The target is archaeal translation initiation factor 2 subunit beta.

Target sequence: MDDSRYEMLLQRLYSKIPARSEKGAFRLEIPQPDVVWSGNRTILRNFDDYPKILRRDPEKLLLFLAKEIGTSANIVNEKAFFVGKWESTIFHSLLQKYIKEYVVCPVCNSPDTRVEKVKRLVFLTCEACGARSPIKGKFV

Starting nanobody, numbered sequentially rather than by an antibody scheme: QLQLVESGGGLVQAGGSLRLSCTASGSYTIMGWFRQGPGKEREFVAYIFTFSGYTYYADSVKGRFTISRDNAKNTLYLQMNSLKSEDTAVYYCAAMSISIPEGMVWGKGTRVTVSS

Co-folded model of the target and the binder:
């Protein structure tokens, strides 16, 4: 809450995002992670927004987040629960990694993609340019 | 296990370079750098994820700063190039792991001053 808002506000003060907007022309808008701590747990209250926006499997996205952080996690009532106290900026950074590696077309940089599983192979199929790119299927 | 010791801060001219170090006395899954400029709130600079090696930077430092880690020495680095006056701040090392009850452990900070 305060930490995530603080991070975003400071980034806006020091960032020249509008001046670098050509590099950000492909900028998938994702909601700010809404994080609260309860005991030794972190609740990502708006977790469900991310698989919906990205059109990806929520359990696979959760597995990615948990693995990168090095913790256990589960989904209850569209919220994600993580063991330990983790900052919202961690979730933001990992969501950016997931988008780049599993959502964005490597040919045209469009985020308008889907996952196709053919036998044992997994492909990222771009709706914008039609490219099919092999990807690892563990987190999709 | 809860100790982070920063070093390498100092006075440097704009356009110059400086490397910060942070020696950790434990095992952490995520490490990072934050900074607090004069009259400003603390802001994120960079993360490194120990298992994957993934690095993530604030937009204001991307392309100029590089975070890295020497696992054998349990030391985190921040290489700062093309320094600007707005980079003047106290820089804090931070570490996170599931076993830290406070969530995040902070160093005491090292001051970086960039003169025109």
């Amino acid at each position: 809450m305060d930490d995530s808002r603080y991070e975003m506000l400071l980034q806006r003060l020091y960032s020249k995002i509008p001046a670098r907007s050509e590099k950000g022309a492909f900028r998938l808008e994702i909601p700010q992670p809404d994080v609260v701590w309860s005991g030794n747990r972190t609740i990502l209250r708006n977790f469900d927004d991310y698989p919906k926006i990205l059109r990806r499997d929520p359990e696979k996205l959760l597995l990615f987040l948990a693995k990168e952080i090095g913790t256990s996690a589960n989904i209850v009532n569209e919220k994600a629960f993580f063991v330990g106290k983790w900052e919202s900026t961690i979730f933001h950074s990992l969501l950016q990694k997931y988008i780049k590696e599993y959502v964005v077309c490597p040919v045209c940089n469009s985020p308008d993609t889907r996952v196709e599983k053919v036998k044992r192979l997994v492909f990222l199929t771009c709706e914008a340019c039609g490219a099919r790119s092999p990807i690892k299927g563990k987190f999709v | 296990q809860l100790q982070l010791v920063e070093s390498g801060g100092g006075l440097v001219q704009a356009g110059g370079s400086l490397r910060l170090s942070c020696t950790a006395s434990g095992s952490y899954t995520i490490m990072g750098w934050f900074r607090q400029g004069p009259g400003k709130e603390r802001e994120f600079v960079a993360y490194i994820f120990t298992f994957s090696g993934y690095t993530y930077y604030a937009d204001s430092v991307k392309g100029r700063f590089t975070i890295s880690r020497d696992n054998a020495k349990n030391t985190l680095y921040l290489q700062m190039n093309s320094l600007k006056s707005e980079d003047t701040a106290v820089y804090y090392c931070a570490a996170m792991s599931i076993s830290i009850p406070e969530g995040m452990v902070w160093g005491k900070g090292t001051r970086v001053t960039v003169s025109s």

All structures and binding outcomes here are computer predictions, not measurements.

What happens when the binder's F51 becomes arginine?

F51R is predicted to be beneficial, and this design becomes the parent sequence. The phenylalanine only grazes target G70, while arginine lightly reaches both G70 and K67. A flexible, polar side chain may suit this edge of the interface, though such faint contacts explain little.

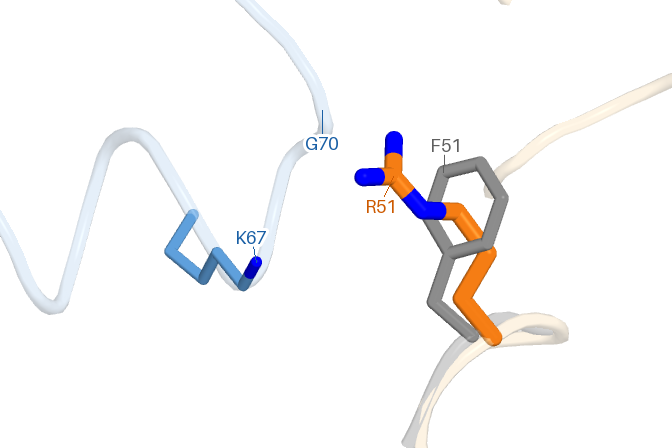
F51R beside target K67 and G70, with the old side chain gray, the new one orange and target residues blue. In every panel, a dashed line is a polar contact in that particular model; the text goes by what most predictions agree on, which may be fewer bonds.

How does the binder fare with T29M and P101Y together?

Computed binding goes down sharply. T29 hydrogen-bonds to the backbone of target I69, a bond that methionine gives up to rest against G70 and W86. Binder position 101 loses its backbone hydrogen bond to target K85. The pose also shifts, separating binder S52 from target E68, and this design alone cannot divide the blame.

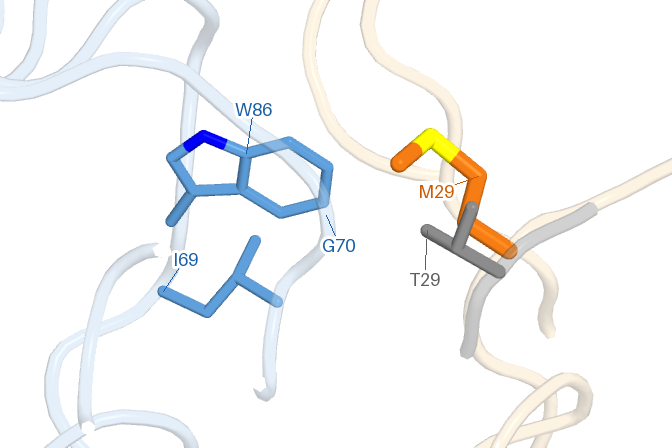
T29M with target I69, G70 and W86.

What follows from pairing S52P with Y56N?

The pair is predicted to be strongly deleterious. In the parent sequence, S52 hydrogen-bonds to target E68, and Y56 lies along the target helix at H92, S93 and Q96. The variant has no reliable placement, but proline lacks the hydroxyl and asparagine the broad ring, so either could be responsible.

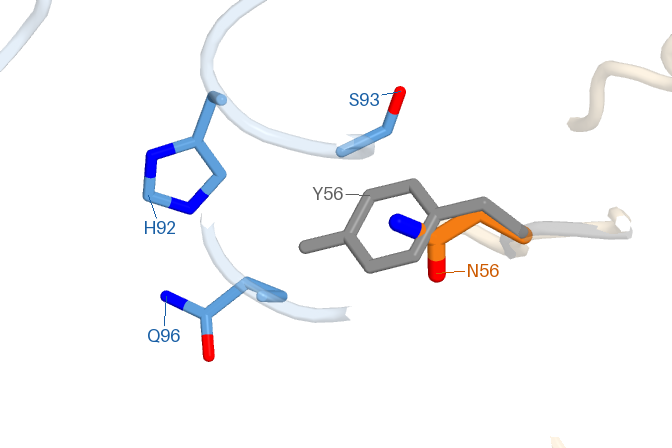
Y56N overlaid on the parent's pose, with target H92, S93 and Q96.

Where do Y54S and M96Q take computed binding?

It falls a long way. Y54 hydrogen-bonds to the backbone of target S93 and covers S93, L94 and K97, of which serine retains only K97. At binder position 96, glutamine keeps target W86 and bonds to the K85 backbone, but loses methionine's contact with I90. The new polar bond apparently cannot repay the lost packing.

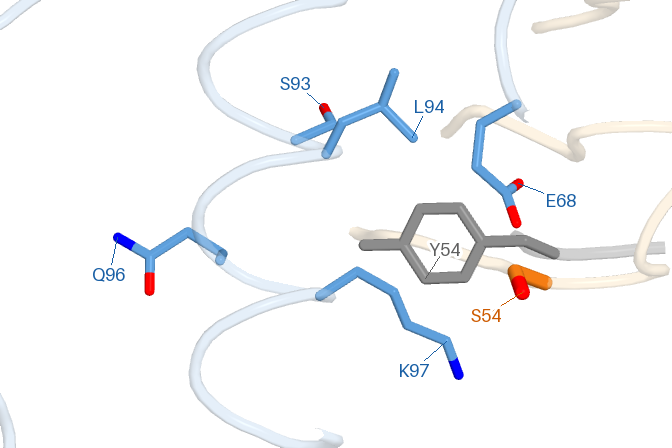
Y54S among target E68, S93, L94, Q96 and K97.

Suppose the mutations are S52A and Y56D: what is expected?

The design is expected to be a much weaker binder, and its pose is uncertain. Alanine cannot supply serine's hydrogen bond to target E68, while aspartate replaces a ring lying on the target helix with a short, charged group. Either loss could matter.

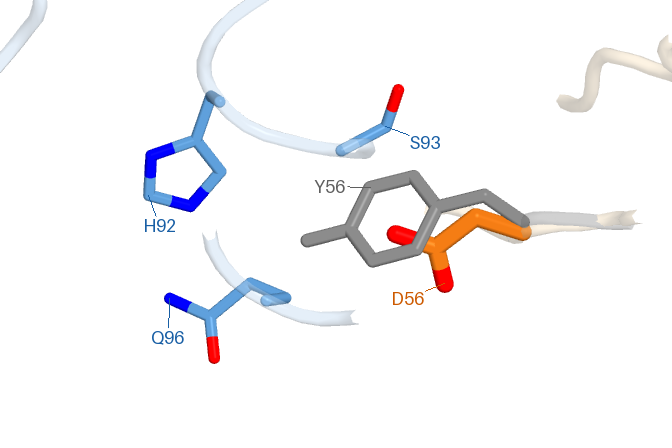
Y56D overlaid on the parent's pose, near target H92, S93 and Q96.

How does Y54A combine with S97L?

Together they are predicted to be highly deleterious, leaving no dependable model of the complex. Alanine removes the ring that spans target S93, L94 and K97. Leucine adds bulk where the binder's serine merely skims target W86, so crowding is also possible.

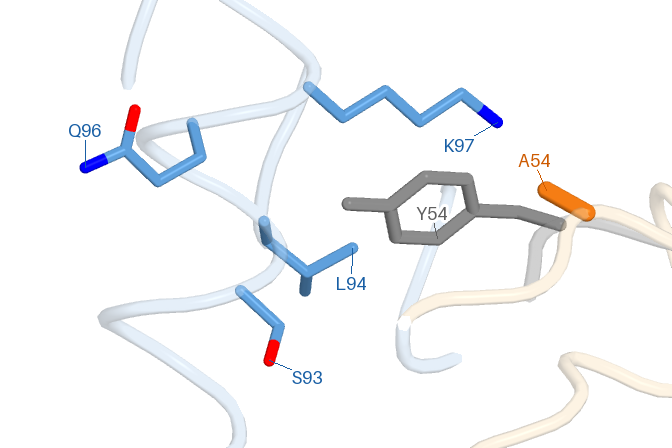
Y54A with target S93, L94, Q96 and K97.

What does R51A do on its own?

Computed binding goes down, so R51 stays. Alanine loses the light contacts with target K67 and G70, and the hydrogen bond from binder T29 to target I69 also disappears. Since arginine outperforms both alanine and phenylalanine, its combination of reach and polarity may help seat this region.

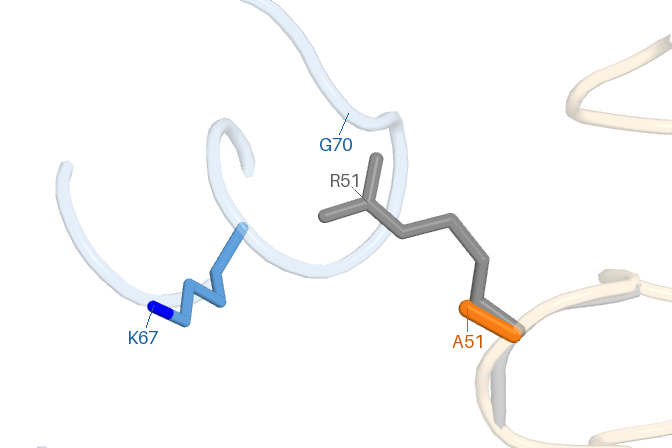
R51A next to target K67 and G70.

What is the effect of F49L plus Y54R?

A far weaker binder is expected. The two original rings cover neighboring parts of a target helix, F49 at I90 and L94, and Y54 at S93, L94 and K97. No trustworthy pose emerges, but leucine may fill the space less well, and arginine could bring positive charge near target K97.

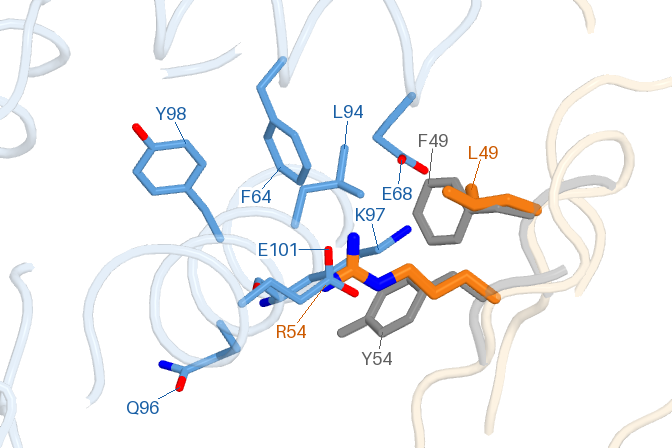
F49L and Y54R overlaid on the parent's pose, with target residues including E68, L94 and K97.

How do Y47I and P101E change the prediction?

Computed binding drops steeply. Y47 hydrogen-bonds to target T89 and presses against T89 and I90, whereas isoleucine scarcely reaches I90 and S93. Binder E101 only brushes target N40 and K85, without the earlier backbone bond. Binder T29 and S52 lose their hydrogen bonds too, suggesting a widespread loosening.

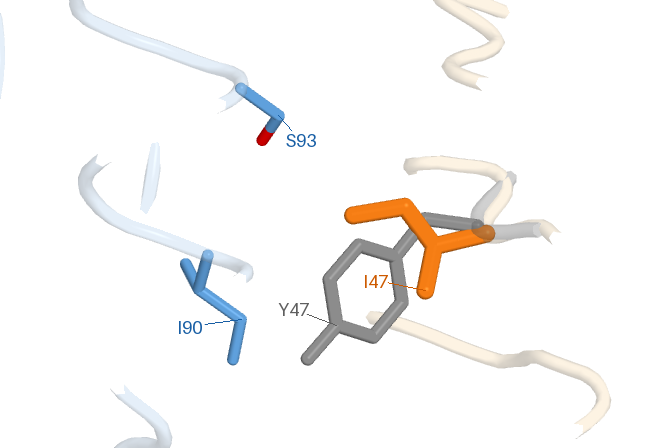
Y47I with target I90 and S93, the parent binder overlaid on the new pose.

What about P101Y by itself?

It is predicted to be deleterious. The backbone hydrogen bond to target K85 survives, so the contacts do not explain the decline; proline's rigidity may help shape the binder loop. The drop is smaller than with T29M included, implying that T29M adds harm in that pair.

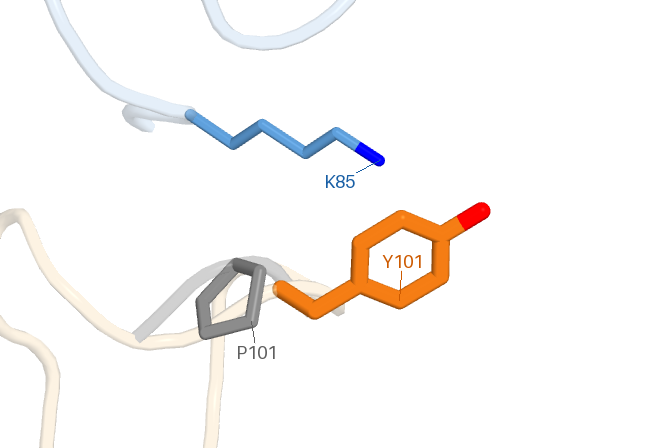
P101Y beside target K85.

What results when R51K accompanies Y54R?

This design is expected to bind far more weakly and cannot be placed with confidence. Lysine preserves the binder's charge near target K67 and G70, while Y54R again removes the ring from target S93, L94 and K97. That makes Y54R the likelier cause, although it is not isolated.

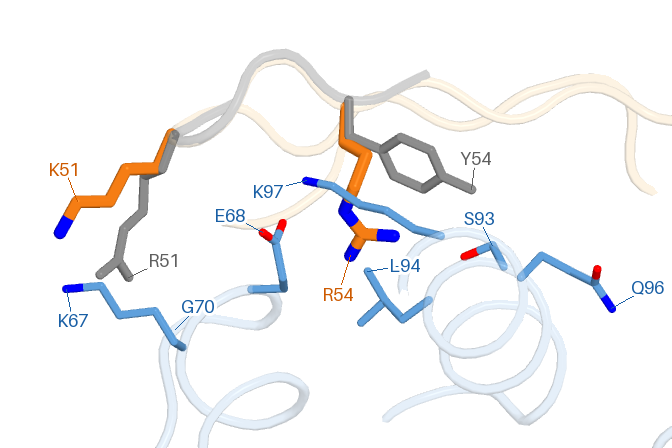
R51K and Y54R overlaid on the parent's pose, with target residues including K67, G70, S93 and K97.

How does the binder respond to I98P?

Computed binding goes up, and I98P joins F51R in the parent sequence. Isoleucine contacts target T71 and V83, while proline sits against T71 and W86. Proline often packs well on aromatic rings and may also stiffen the binder loop. Elsewhere, binder R51 settles onto target G70, and binder Y56 leaves target H92.

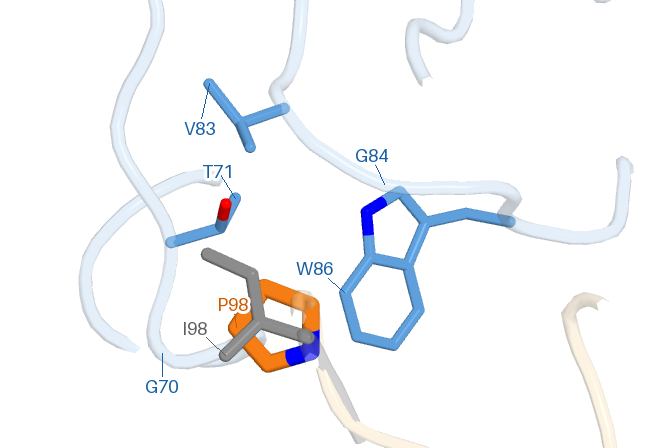
I98P among target G70, T71, V83, G84 and W86.

What comes of Y54L together with S97A?

The combination is predicted to be severely deleterious. Leucine contacts target E68 instead of S93, L94 and K97, and tyrosine's hydrogen bond is gone. Binder A97 grazes target W86 just as serine does, so the contact changes point toward Y54L. Hydrophobicity alone seems insufficient there.

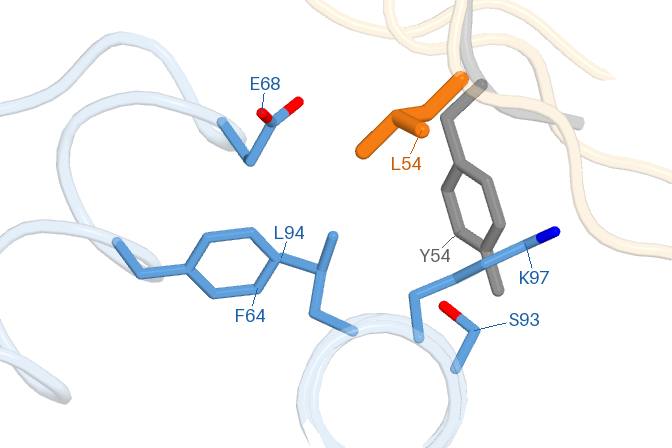
Y54L with target F64, E68, S93, L94 and K97.

And if the only mutation is Y54F?

It is predicted to be neutral, and the parent sequence keeps Y54. Phenylalanine loses the hydrogen bond to the backbone of target S93 but still covers S93, L94 and K97. This suggests that the aromatic ring matters more than the hydroxyl, consistent with the poor showing of every design lacking that ring.

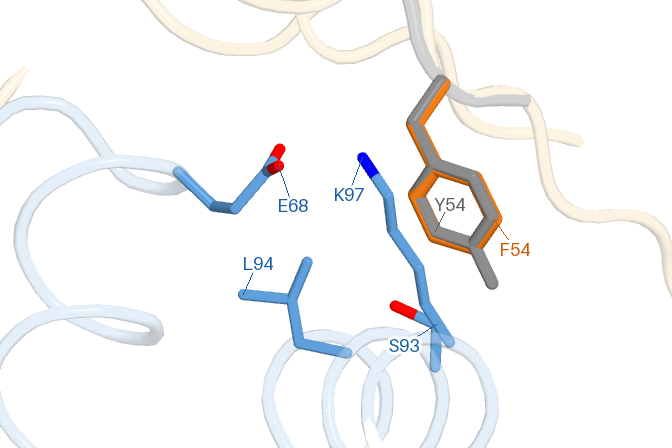
Y54F with target E68, S93, L94 and K97.

What do T50I and M104K do as a pair?

They give what is expected to be a stronger binder, and both enter the parent sequence. M104 simply rests against target E87, whereas lysine forms a salt bridge with it. Binder position 50 has no consistent target contact before or after, and binder R51 eases off target G70. The charge pairing is a plausible explanation, but an indirect contribution from T50I remains possible.

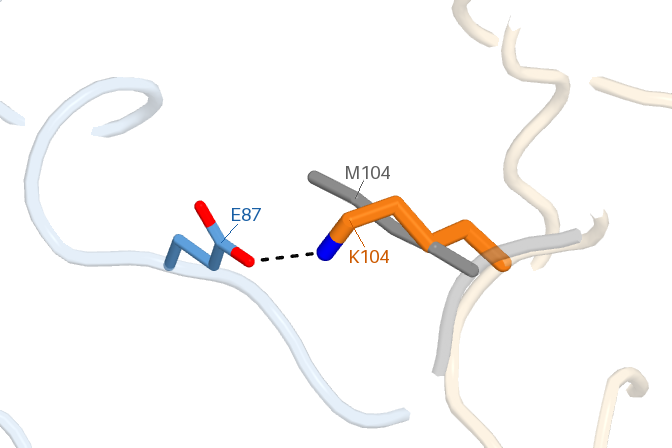
M104K beside target E87.

How does Y47M affect the design?

Computed binding is essentially unchanged, and Y47 is retained. Methionine gives up the hydrogen bond to target T89 but maintains packing against T89 and I90. Binder F44 also meets target T89, and binder R51 bonds to the backbone of target K67. Either tyrosine's bond is dispensable or these gains offset it.

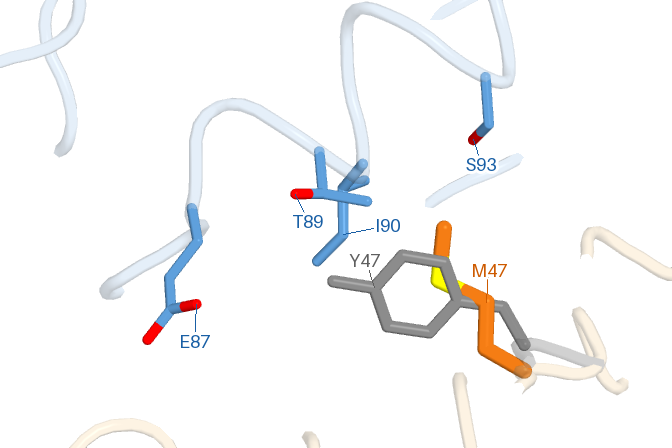
Y47M among target E87, T89, I90 and S93.

What is predicted for I30K with P98L?

Computed binding goes down heavily, with no credible pose. In the parent sequence, I30 nestles against target I69, W86 and I90, a hydrophobic patch likely to disfavor lysine's charge. P98 contacts target T71, V83 and W86, and its backbone bonds to N40, an arrangement leucine might disturb. The two effects cannot be separated.

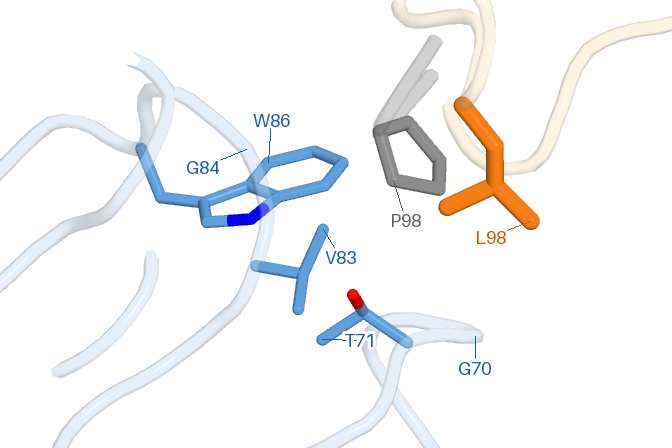
P98L overlaid on the parent's pose, with target G70, T71, V83, G84 and W86.

What does S52R do opposite target E68?

It is predicted to be deleterious, so S52 stays. Arginine replaces serine's hydrogen bond with a salt bridge to target E68. Binder R51 also pairs with E68 but comes near the like charge of target K138, while binder Y54 loses both its bond and its packing with target S93. The larger side chain may cost its neighbors more than it gains.

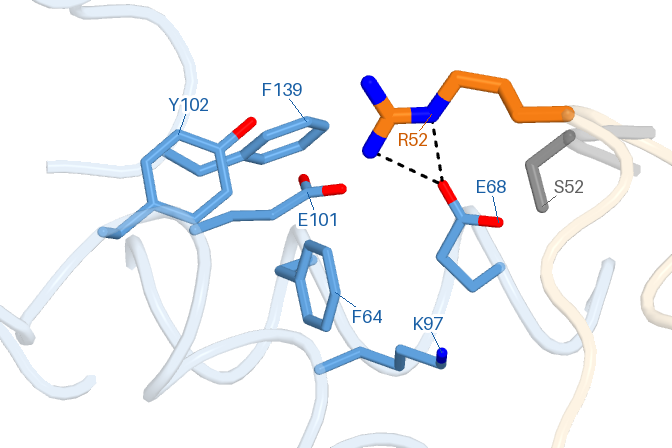
S52R with target residues including F64, E68 and K97.

The best design of the series carries T50I, F51R, I98P and M104K, and is expected to be a much stronger binder than the starting nanobody.

Its sequence: QLQLVESGGGLVQAGGSLRLSCTASGSYTIMGWFRQGPGKEREFVAYIFIRSGYTYYADSVKGRFTISRDNAKNTLYLQMNSLKSEDTAVYYCAAMSPSIPEGKVWGKGTRVTVSS

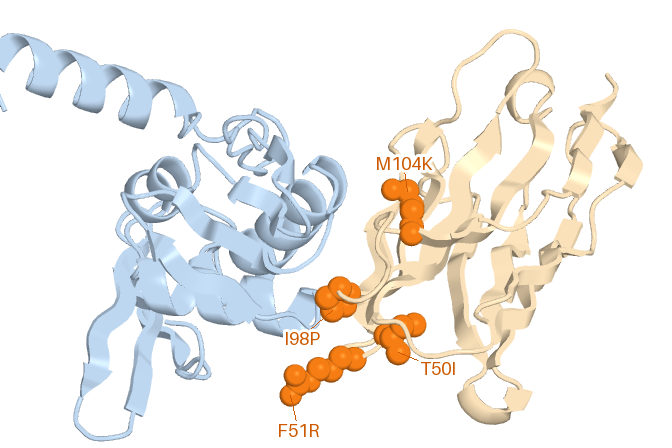
The final complex, with the target pale blue, the binder pale orange and side chains that differ from the start as orange spheres.

The predictions favor a binder that covers the target's hydrophobic surface at W86, I90 and L94. That calls for nonpolar side chains at binder positions 30 and 96, a sizable one such as tyrosine or methionine at 47, and an aromatic ring at 54, with or without its hydroxyl. Rings at 49 and 56 also appear useful, though the evidence there, as at 30 and 96, comes from paired mutations.

Around this core, the models favor the binder's small hydrogen-bonding T29 and S52, facing target I69 and E68, and prolines at 98 and 101 beside the target's K85 and W86 loop. They also prefer arginine at binder position 51 and, alongside I50, lysine at 104 opposite target E87. They argue against removing the ring at binder position 54, putting charge into the hydrophobic core, or enlarging 29 or 52. A new hydrogen bond or salt bridge is no guarantee of better predicted binding when nearby packing is lost.